A Nanobody Against a Leptospira UTRA Domain-Containing Protein

Our target was a UTRA domain-containing protein from Leptospira, or possibly one domain of it. The site was a stretch of strands and their neighboring loops, with charged, polar and hydrophobic side chains lying close together.

The target sequence was: MGHLVEGSTFSIHDSHSEYESLVNPGEEFEFHPWLASRIRDRIGMPDSILRLQEISCDEASCPVTETRVEVLRGQTLEPLYLFRFGRRKEQISKLDFQLSFERQKKLS

The starting nanobody was: EVQLVESGGGVVQPGGSLRLSCAASGFTLRFYSMYWYRQAAGIERELIARIYSNGNTLYVDSVKGRFTISRDNSENTMYLQMNSLRAEDTGLYYCAKEHLDQGGDPTLIWGQGTLVTVSS

Predicted complex (target, then binder):
């Protein structure tokens, strides 16, 4: 599933962004020594802009923080890939990265 | 109920300016990434500008320096100031809200659009 088009009605359980960071091509995230470069290498896009977002859930049944990294095409800002980690941004390990799937992502 | 209502579209000559508004209800606008897209006839919608929850903004190259995305939290409204308009800016302009569903796929909630026509 690359995108979902919903009607105007929203669920009351919308999650919140606790943290956002955006890095330009060639930059690393301040809090993580290798994540940006490995993402760019894995997808073959050294010129990509990366948006990192930590998301908290509004519901008590959501036990962990999710970190998302959205890969954007520089000129168009098209969201091409989405990486997801069940970790806080500083705690993403090399094993977490090896086990992660990038997902084709097109926001719609 | 979440709603996004765009306004401010119209007919303008090349080189002119317009300010679009996106009035939000049913949620607090500043907590979400918000977007402006546009769609010309026969073309897929294209993203033109984003404003993130932390206030940072990004623009596609074709509008950089001419368009400014902003928001007014007290009015729960996002704006797009469009200057130096060109014929190729003609299209239907949509605002959109990111929908954050932990564990789910990212989605957008759309407004209905406001028409901008740049013609002499």
């Amino acid at each position: 599933m690359g995108h979902l088009v919903e009607g105007s009605t929203f669920s009351i359980h919308d999650s919140h962004s606790e943290y956002e960071s955006l890095v330009n091509p060639g930059e690393e995230f301040e809090f993580h020594p290798w994540l940006a470069s490995r993402i760019r290498d894995r997808i073959g896009m050294p010129d990509s802009i990366l948006r990192l977002q930590e998301i908290s859930c509004d519901e008590a049944s959501c036990p962990v923080t999710e970190t998302r990294v959205e890969v954007l095409r520089g000129q168009t800002l098209e969201p091409l890939y989405l990486f997801r980690f069940g970790r806080r941004k500083e705690q993403i390990s090399k094993l977490d990265f090896q086990l992660s799937f990038e997902r084709q992502k097109k926001l719609s | 109920e979440v709603q996004l209502v765009e306004s401010g579209g119209g007919v303008v000559q090349p080189g002119g300016s317009l300010r679009l508004s996106c009035a939000a209800s049913g949620f607090t606008l500043r907590f979400y990434s918000m977007y402006w897209y546009r769609q010309a006839a026969g073309i897929e919608r294209e993203l033109i500008a984003r404003i993130y929850s932390n206030g940072n903004t990004l623009y596609v190259d074709s509008v950089k320096g001419r368009f400014t995305i902003s928001r007014d939290n007290s009015e729960n409204t996002m704006y797009l100031q469009m200057n130096s308009l060109r014929a190729e800016d003609t299209g239907l302009y949509y605002c959109a809200k990111e929908h954050l569903d932990q564990g789910g796929d990212p989605t957008l909630i759309w407004g209905q659009g406001t028409l901008v026509t740049v013609s002499s």

All structures and outcomes came from computation, and none from experiment. Residues were numbered sequentially along each chain, without an antibody scheme. Every mutation was in the binder, and each variant was built on and compared with the working design, meaning the best one so far.

Variant 1. We began in CDR3 with p.Lys97Asn. The starting nanobody had no reliable placement on the target, so Lys97 had no assignable partners. So here was the deal: the variant was predicted to bind worse, and Lys97 stayed. It could not be placed either, leaving no contacts to explain the drop.

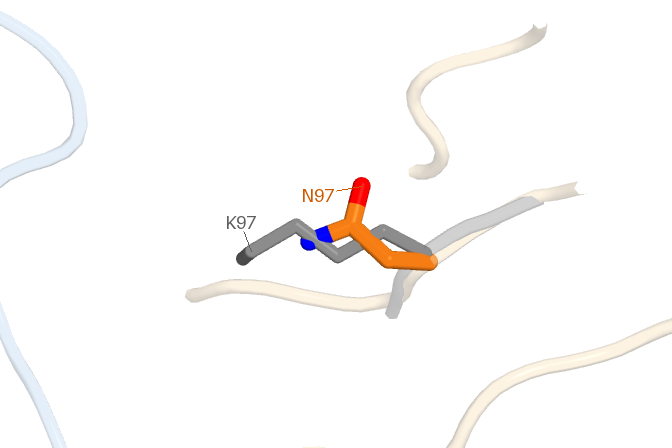
The p.Lys97Asn site, old binder overlaid on the new pose, with the old side chain gray and the new orange; target residues, blue in close-ups, were too distant to draw. Only one of the repeated predictions is pictured each time, with dashes for its possible hydrogen bonds; the text goes by what most predictions agree on, which may be fewer bonds.

Variant 2. Next came p.Asp105Phe/p.Leu108Thr/p.Ile109Thr, at three CDR3 residues whose partners were likewise unknown. Honestly, in the prediction this mutant looked like a step backward, and it was dropped. Its position remained uncertain, and no single mutation could be blamed.

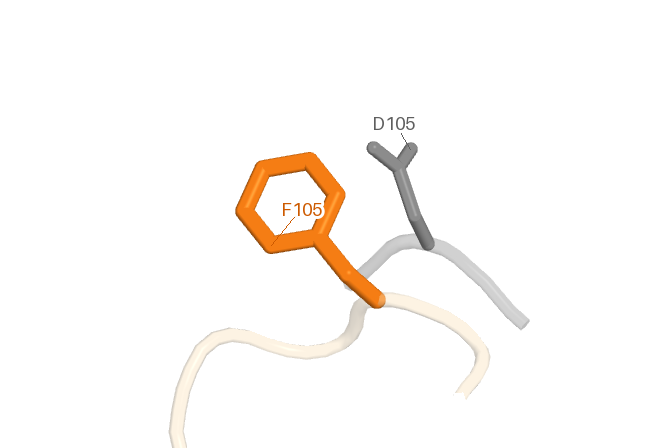
The p.Asp105Phe site, old binder overlaid on the new pose, with no target residue in range.

Variant 3. The mutation p.Gly103Ala added a methyl group to a CDR3 glycine, again without known contacts. As a result, predicted affinity decreased, and glycine was retained. With the binding mode still unresolved, the structure offered no reason.

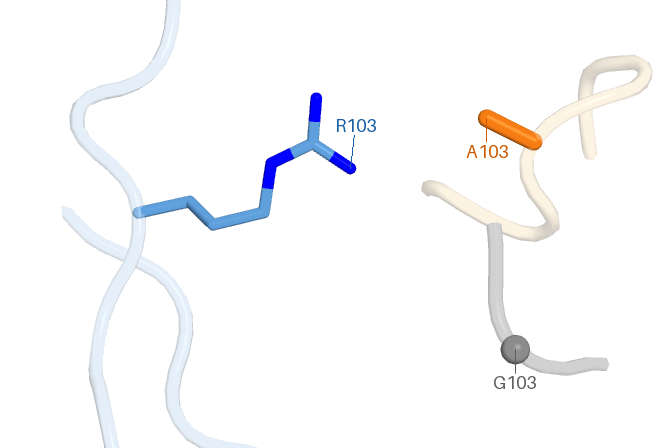
The p.Gly103Ala site, old binder overlaid on the new pose, with target Arg103.

Variant 4. In CDR2, p.Tyr52Phe removed the hydroxyl from a ring with no established partners. The binder bearing it was predicted to stick far better, and it became the working design. Now there was a well-defined complex, with Phe52 against target Glu20, Leu22, Arg51 and Leu72. The leucines and the carbon stems of the charged residues probably suited a plain ring, whereas burying a hydroxyl there may have cost its bonds to water.

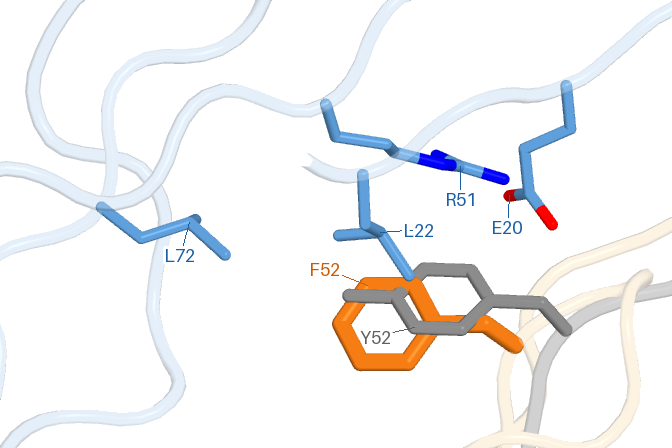
The p.Tyr52Phe site among target Glu20, Leu22, Arg51 and Leu72.

Variant 5. Then we had p.Phe52Trp/p.Asn56Asp/p.Gly104Pro. Phe52 had occupied that patch, Asn56 had rested on target Leu22, and the Gly104 backbone had hydrogen-bonded to target Arg84. The variant's predicted affinity sank far below that of the working design, which stood. No dependable pose remained. Tryptophan may have been too bulky, or proline may have distorted CDR3, but the effects were inseparable.

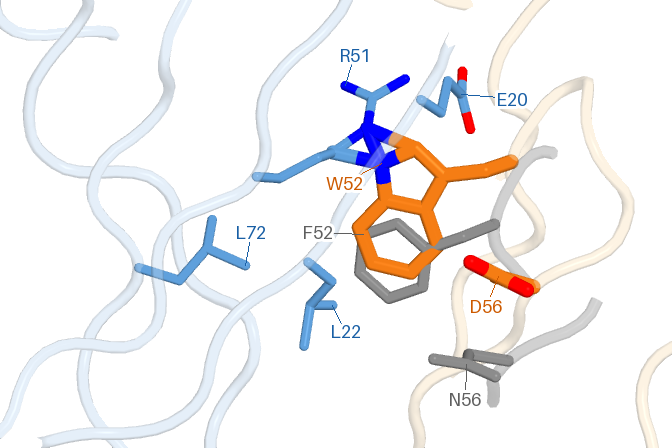
The p.Phe52Trp/p.Asn56Asp sites with target Glu20, Leu22, Arg51 and Leu72.

Variant 6. With p.Gly104Glu, an acid replaced the glycine whose backbone bonded to target Arg84. The computed call was neutral, so Gly104 stayed. The Glu104 backbone bonded to target Arg68 as well as Arg84, while binder Gln102 and Gly103 gained hydrogen bonds to target Ile55 and Glu66, respectively. Extra contacts did not automatically make a better design.

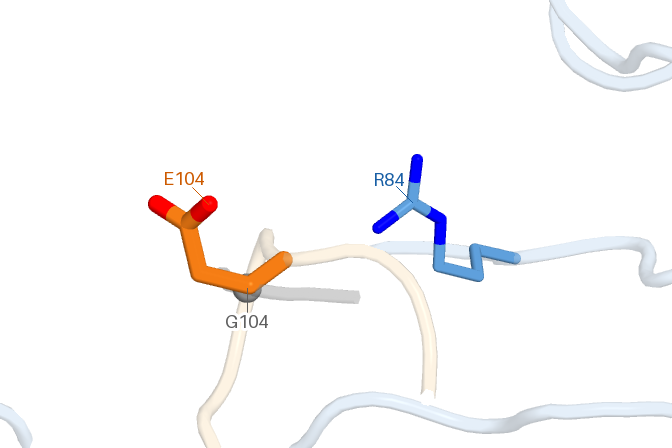
The p.Gly104Glu site beside target Arg84.

Variant 7. In p.Ser33Thr/p.Phe52Tyr/p.Gly104Glu, the outgoing CDR1 serine had grazed target Arg51, the ring had lain on the target's Leu22 patch, and the glycine had bonded to target Arg84. Here the deal was far worse predicted binding, and the set was discarded. The complex lost its defined arrangement. Since Glu104 alone had been neutral, the returning hydroxyl was the likeliest culprit, though Thr33 could have contributed.

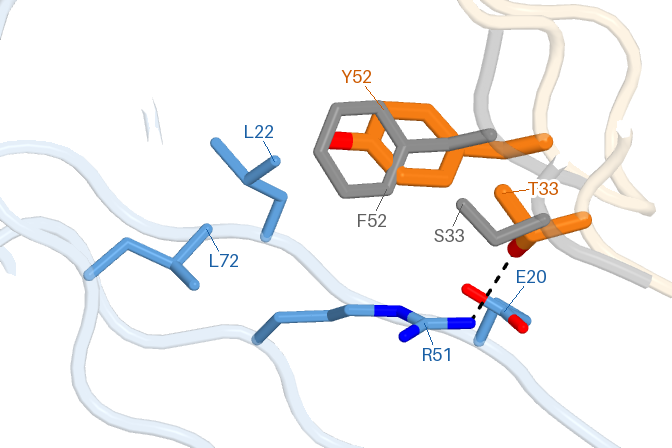
The p.Ser33Thr/p.Phe52Tyr sites with target Glu20, Leu22, Arg51 and Leu72.

Variant 8. The mutation p.His99Tyr replaced a CDR3 histidine that had both touched and hydrogen-bonded to target Asp14. Honestly, the modelled mutant looked like a big step backward, so His99 remained. The binder could no longer be placed reliably. Perhaps the longer tyrosine could not present its donor where the aspartate needed it.

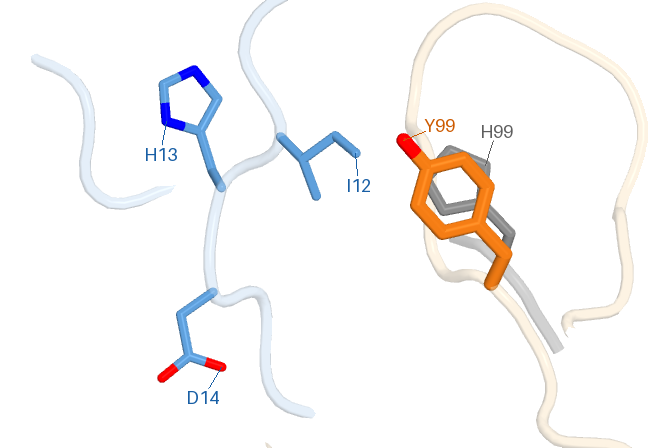
The p.His99Tyr site with target Ile12, His13 and Asp14.

Variant 9. Back in CDR2, p.Asn56Glu put a longer, charged side chain where asparagine had leaned on target Leu22. As a result, predicted affinity increased, and this became the working design. Glu56 only brushed that leucine, but binder Leu58 now settled against it. Binder Phe31 gained a backbone-to-backbone hydrogen bond with target Ser17, and binder Asn54 traded a backbone bond to target Glu20 for packing. The benefit seemed to be an indirect resettling of the loops.

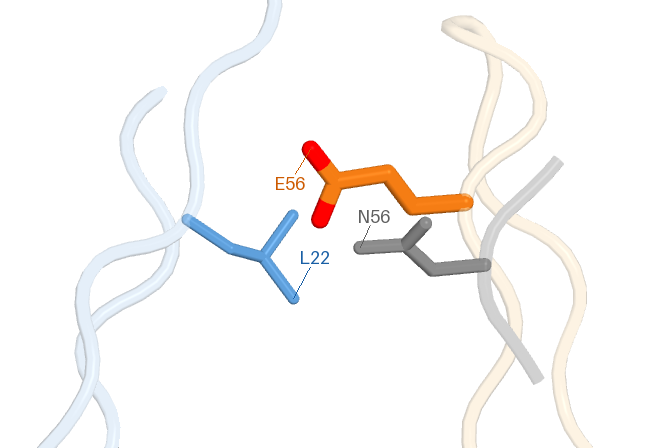
The p.Asn56Glu site beside target Leu22.

Variant 10. With p.Arg50Glu, a CDR2 charge was reversed. Arg50 had formed a salt bridge with target Glu70 while sitting near the like-charged target Arg51. The binder bearing glutamate was predicted to stick far worse and was set aside. It had no trustworthy pose. The bridge presumably outweighed the nearby repulsion, and the new acid would have faced another acid.

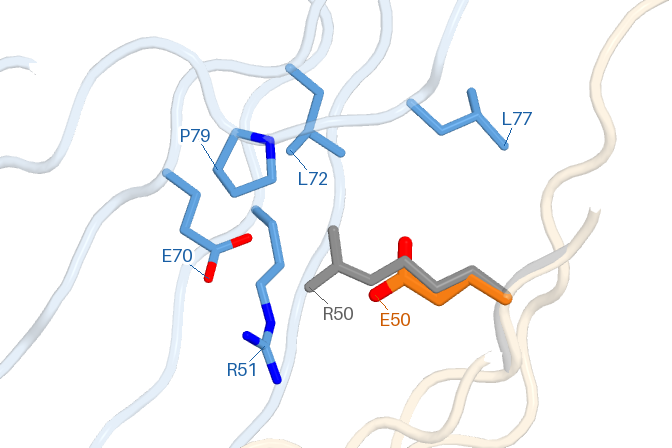
The p.Arg50Glu variant overlaid on the earlier pose, with target Arg51, Glu70, Leu72, Leu77 and Pro79.

Variant 11. In CDR1, p.Tyr32Phe removed another hydroxyl. Tyr32 had lain against target Asp14 and His16 and hydrogen-bonded to the target's Ser15 backbone. Expected affinity fell far below the working design, so tyrosine stayed. Phe32 kept the packing but lost that bond. Binder Phe31 also lost its bond to target Ser17, although binder Asn54 regained one to target Glu20. This hydroxyl, with a partner available, apparently helped anchor CDR1.

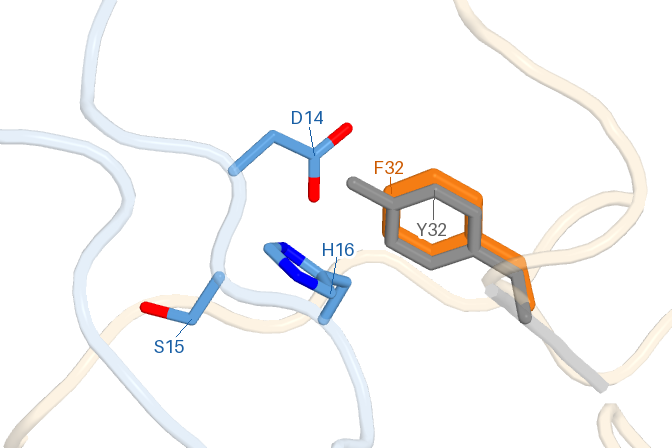
The p.Tyr32Phe site with target Asp14, Ser15 and His16.

Variant 12. Next was p.Tyr35Thr/p.Asp101Arg/p.Leu108Ile, spanning CDR1 and CDR3. Tyr35 and Leu108 had touched target Leu107, Leu108 had paired backbones with target Ser108, and the Asp101 backbone had bonded to target Arg68. The computed call was favorable, and all three entered the working design. Arg101 kept the backbone bond, while Thr35 and Ile108 made no lasting contact. Binder Val60 gained contact with target Leu77, and binder Gln102 with target Ser56, whereas links to target Arg103 and Ser108 disappeared. Arginine may have suited nearby target Asp58, but it was never tested alone.

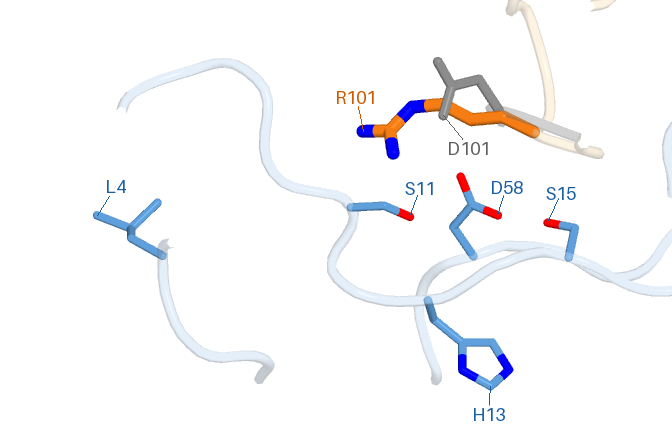
The p.Asp101Arg site with target Leu4, Ser11, His13, Ser15 and Asp58.

Variant 13. The set p.Arg50Gly/p.Ser53Arg/p.Asp105Glu altered three polar residues. Arg50 had bridged to target Glu70, Ser53 had hydrogen-bonded to target Ser17 and Glu20, and Asp105 had bridged to target Lys105. The deal this time was far weaker predicted binding, and nothing was kept. No clear pose emerged. Removing the Arg50 bridge or crowding the serine's space could each have contributed.

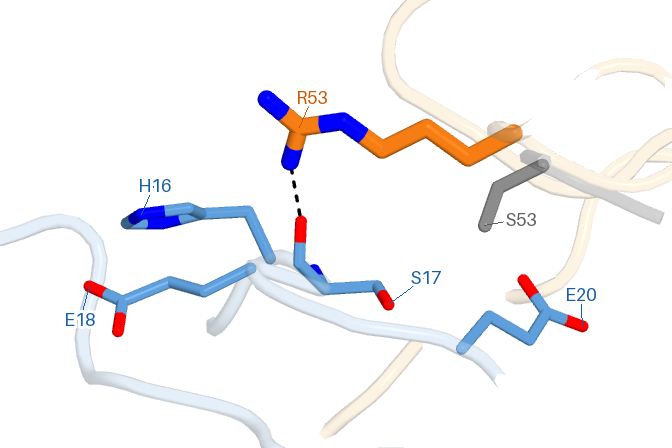
The p.Ser53Arg site with target His16, Ser17, Glu18 and Glu20.

Variant 14. The reversion p.Ile108Leu concerned a CDR3 residue with no persistent target contact. Honestly, the prediction looked like a wash, and Ile108 stayed. Leucine found no steady partner either, suggesting that the gain in variant 12 came from Thr35, Arg101 or both.

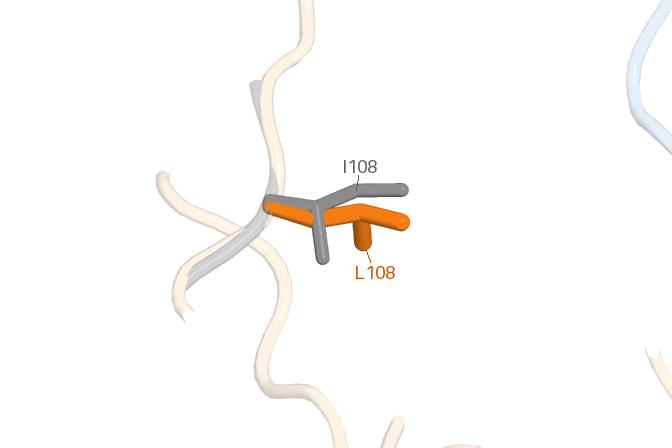
The p.Ile108Leu site, with no target residue near enough to draw.

Variant 15. With p.Ser53Gln, a longer amide replaced the CDR2 serine bonded to target Ser17 and Glu20. As a result, modelled affinity decreased, and serine was retained. The glutamine still reached both partners and added the target's own Gln53. Despite other new contacts, binder Phe31 lost its bond to target Ser17, and binder Asn54 lost its side-chain bond and packing with target Glu20. The extra length probably displaced its neighbors.

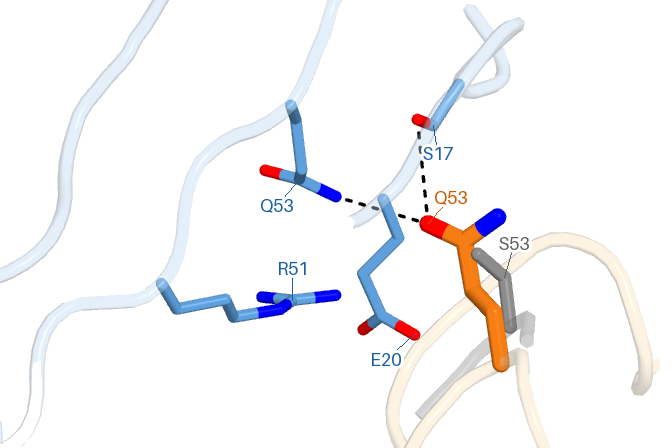
The p.Ser53Gln site with target Ser17, Glu20, Arg51 and Gln53.

Variant 16. In CDR3, p.Pro106Gly removed a ring that had nestled against target Leu82 and Leu107. This binder was expected to stick worse than the working design, so proline stayed. Glycine merely skimmed target Arg68, and binder Gly104 lost its backbone bond to that arginine. Proline likely supplied both hydrophobic contact and loop stiffness.

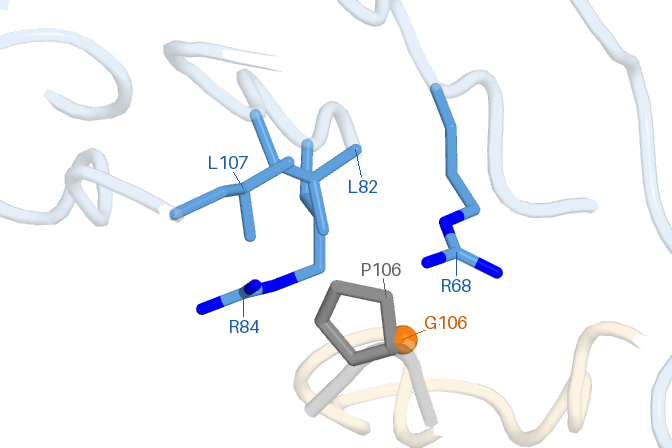
The p.Pro106Gly site with target Arg68, Leu82, Arg84 and Leu107.

Variant 17. Then came p.Asn54Ile/p.Glu98Asp/p.Arg101Glu. Asn54 had hydrogen-bonded to the target's Glu20 backbone, Glu98 had bridged to target Arg51, and the Arg101 backbone had bonded to target Arg68. Predicted affinity sank far below the working design, and the set was dropped. Its placement was unresolved. A lost hydrogen bond, a shortened acid and a negative charge near target Asp58 were all plausible causes.

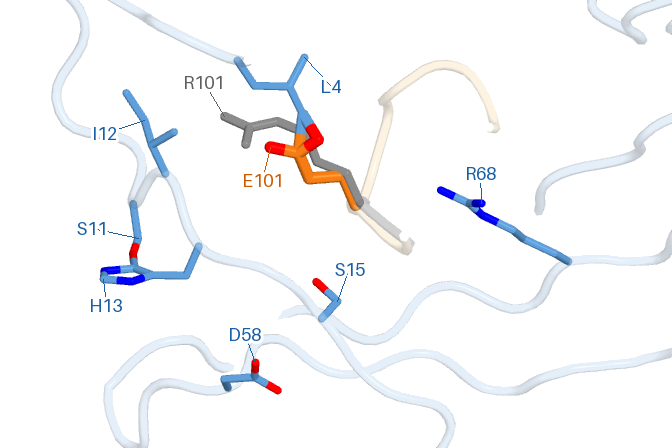
The p.Arg101Glu site with target residues including His13, Ser15, Asp58 and Arg68.

Variant 18. In p.Phe31Lys/p.Phe52Tyr/p.Asp105Pro, each CDR changed. Phe31 had contacted target His16 and Ser17, Phe52 had covered target Glu20, Leu22 and Arg51, and Asp105 had bridged to target Lys105. The computed call was strongly unfavorable, and the working design stood. Lys31 and Tyr52 preserved the packing, but Pro105 only grazed target Arg68 and Leu82. The bridges to target Lys105 and Glu70 vanished, as did bonds to target Ser17. Those losses probably outweighed the hydrogen bonds gained elsewhere, though no mutation was isolated.

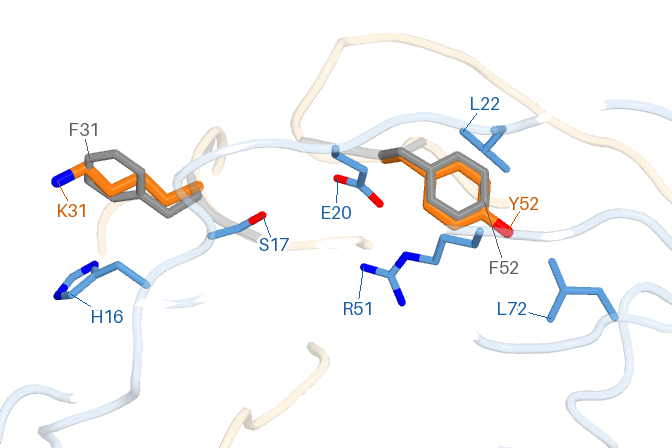
The p.Phe31Lys/p.Phe52Tyr sites with target His16, Ser17, Glu20, Leu22, Arg51 and Leu72.

The best design overall was variant 12, carrying p.Tyr35Thr/p.Tyr52Phe/p.Asn56Glu/p.Asp101Arg/p.Leu108Ile. It had a confidently modelled interface and was predicted to bind far better than the start.

Its sequence was: EVQLVESGGGVVQPGGSLRLSCAASGFTLRFYSMTWYRQAAGIERELIARIFSNGETLYVDSVKGRFTISRDNSENTMYLQMNSLRAEDTGLYYCAKEHLRQGGDPTIIWGQGTLVTVSS

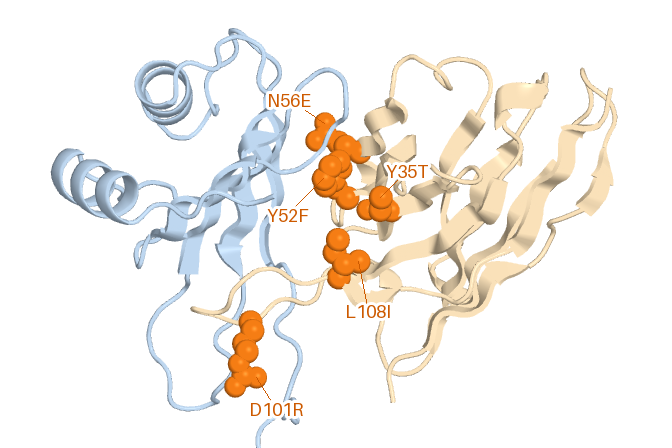
The whole final complex, target pale blue and binder pale orange, with side chains that differ from the start as orange spheres.

So what did this target want? In CDR2, the predictions favored a plain aromatic Phe52 against target Leu22 and its neighbors, a positive Arg50 facing target Glu70, a small polar Ser53, and glutamate over asparagine at position 56. Along the target loop from Asp14 to Ser17, they favored the hydrogen-bonding rings of binder Tyr32 and His99. In CDR3, they favored a rigid Pro106 against target Leu82 and Leu107. Binder Thr35 and Arg101 were supported only as part of a group, and the salt bridges from binder Lys97, Glu98 and Asp105 were never tested singly in a defined complex.

The predictions disfavored a hydroxyl on the binder's ring at 52 and its removal at 32, along with an acid at 50, longer side chains at 53 and 99, and glycine at 106. Above all, they appeared to favor polar groups that could reach a partner without pushing their neighbors out of place.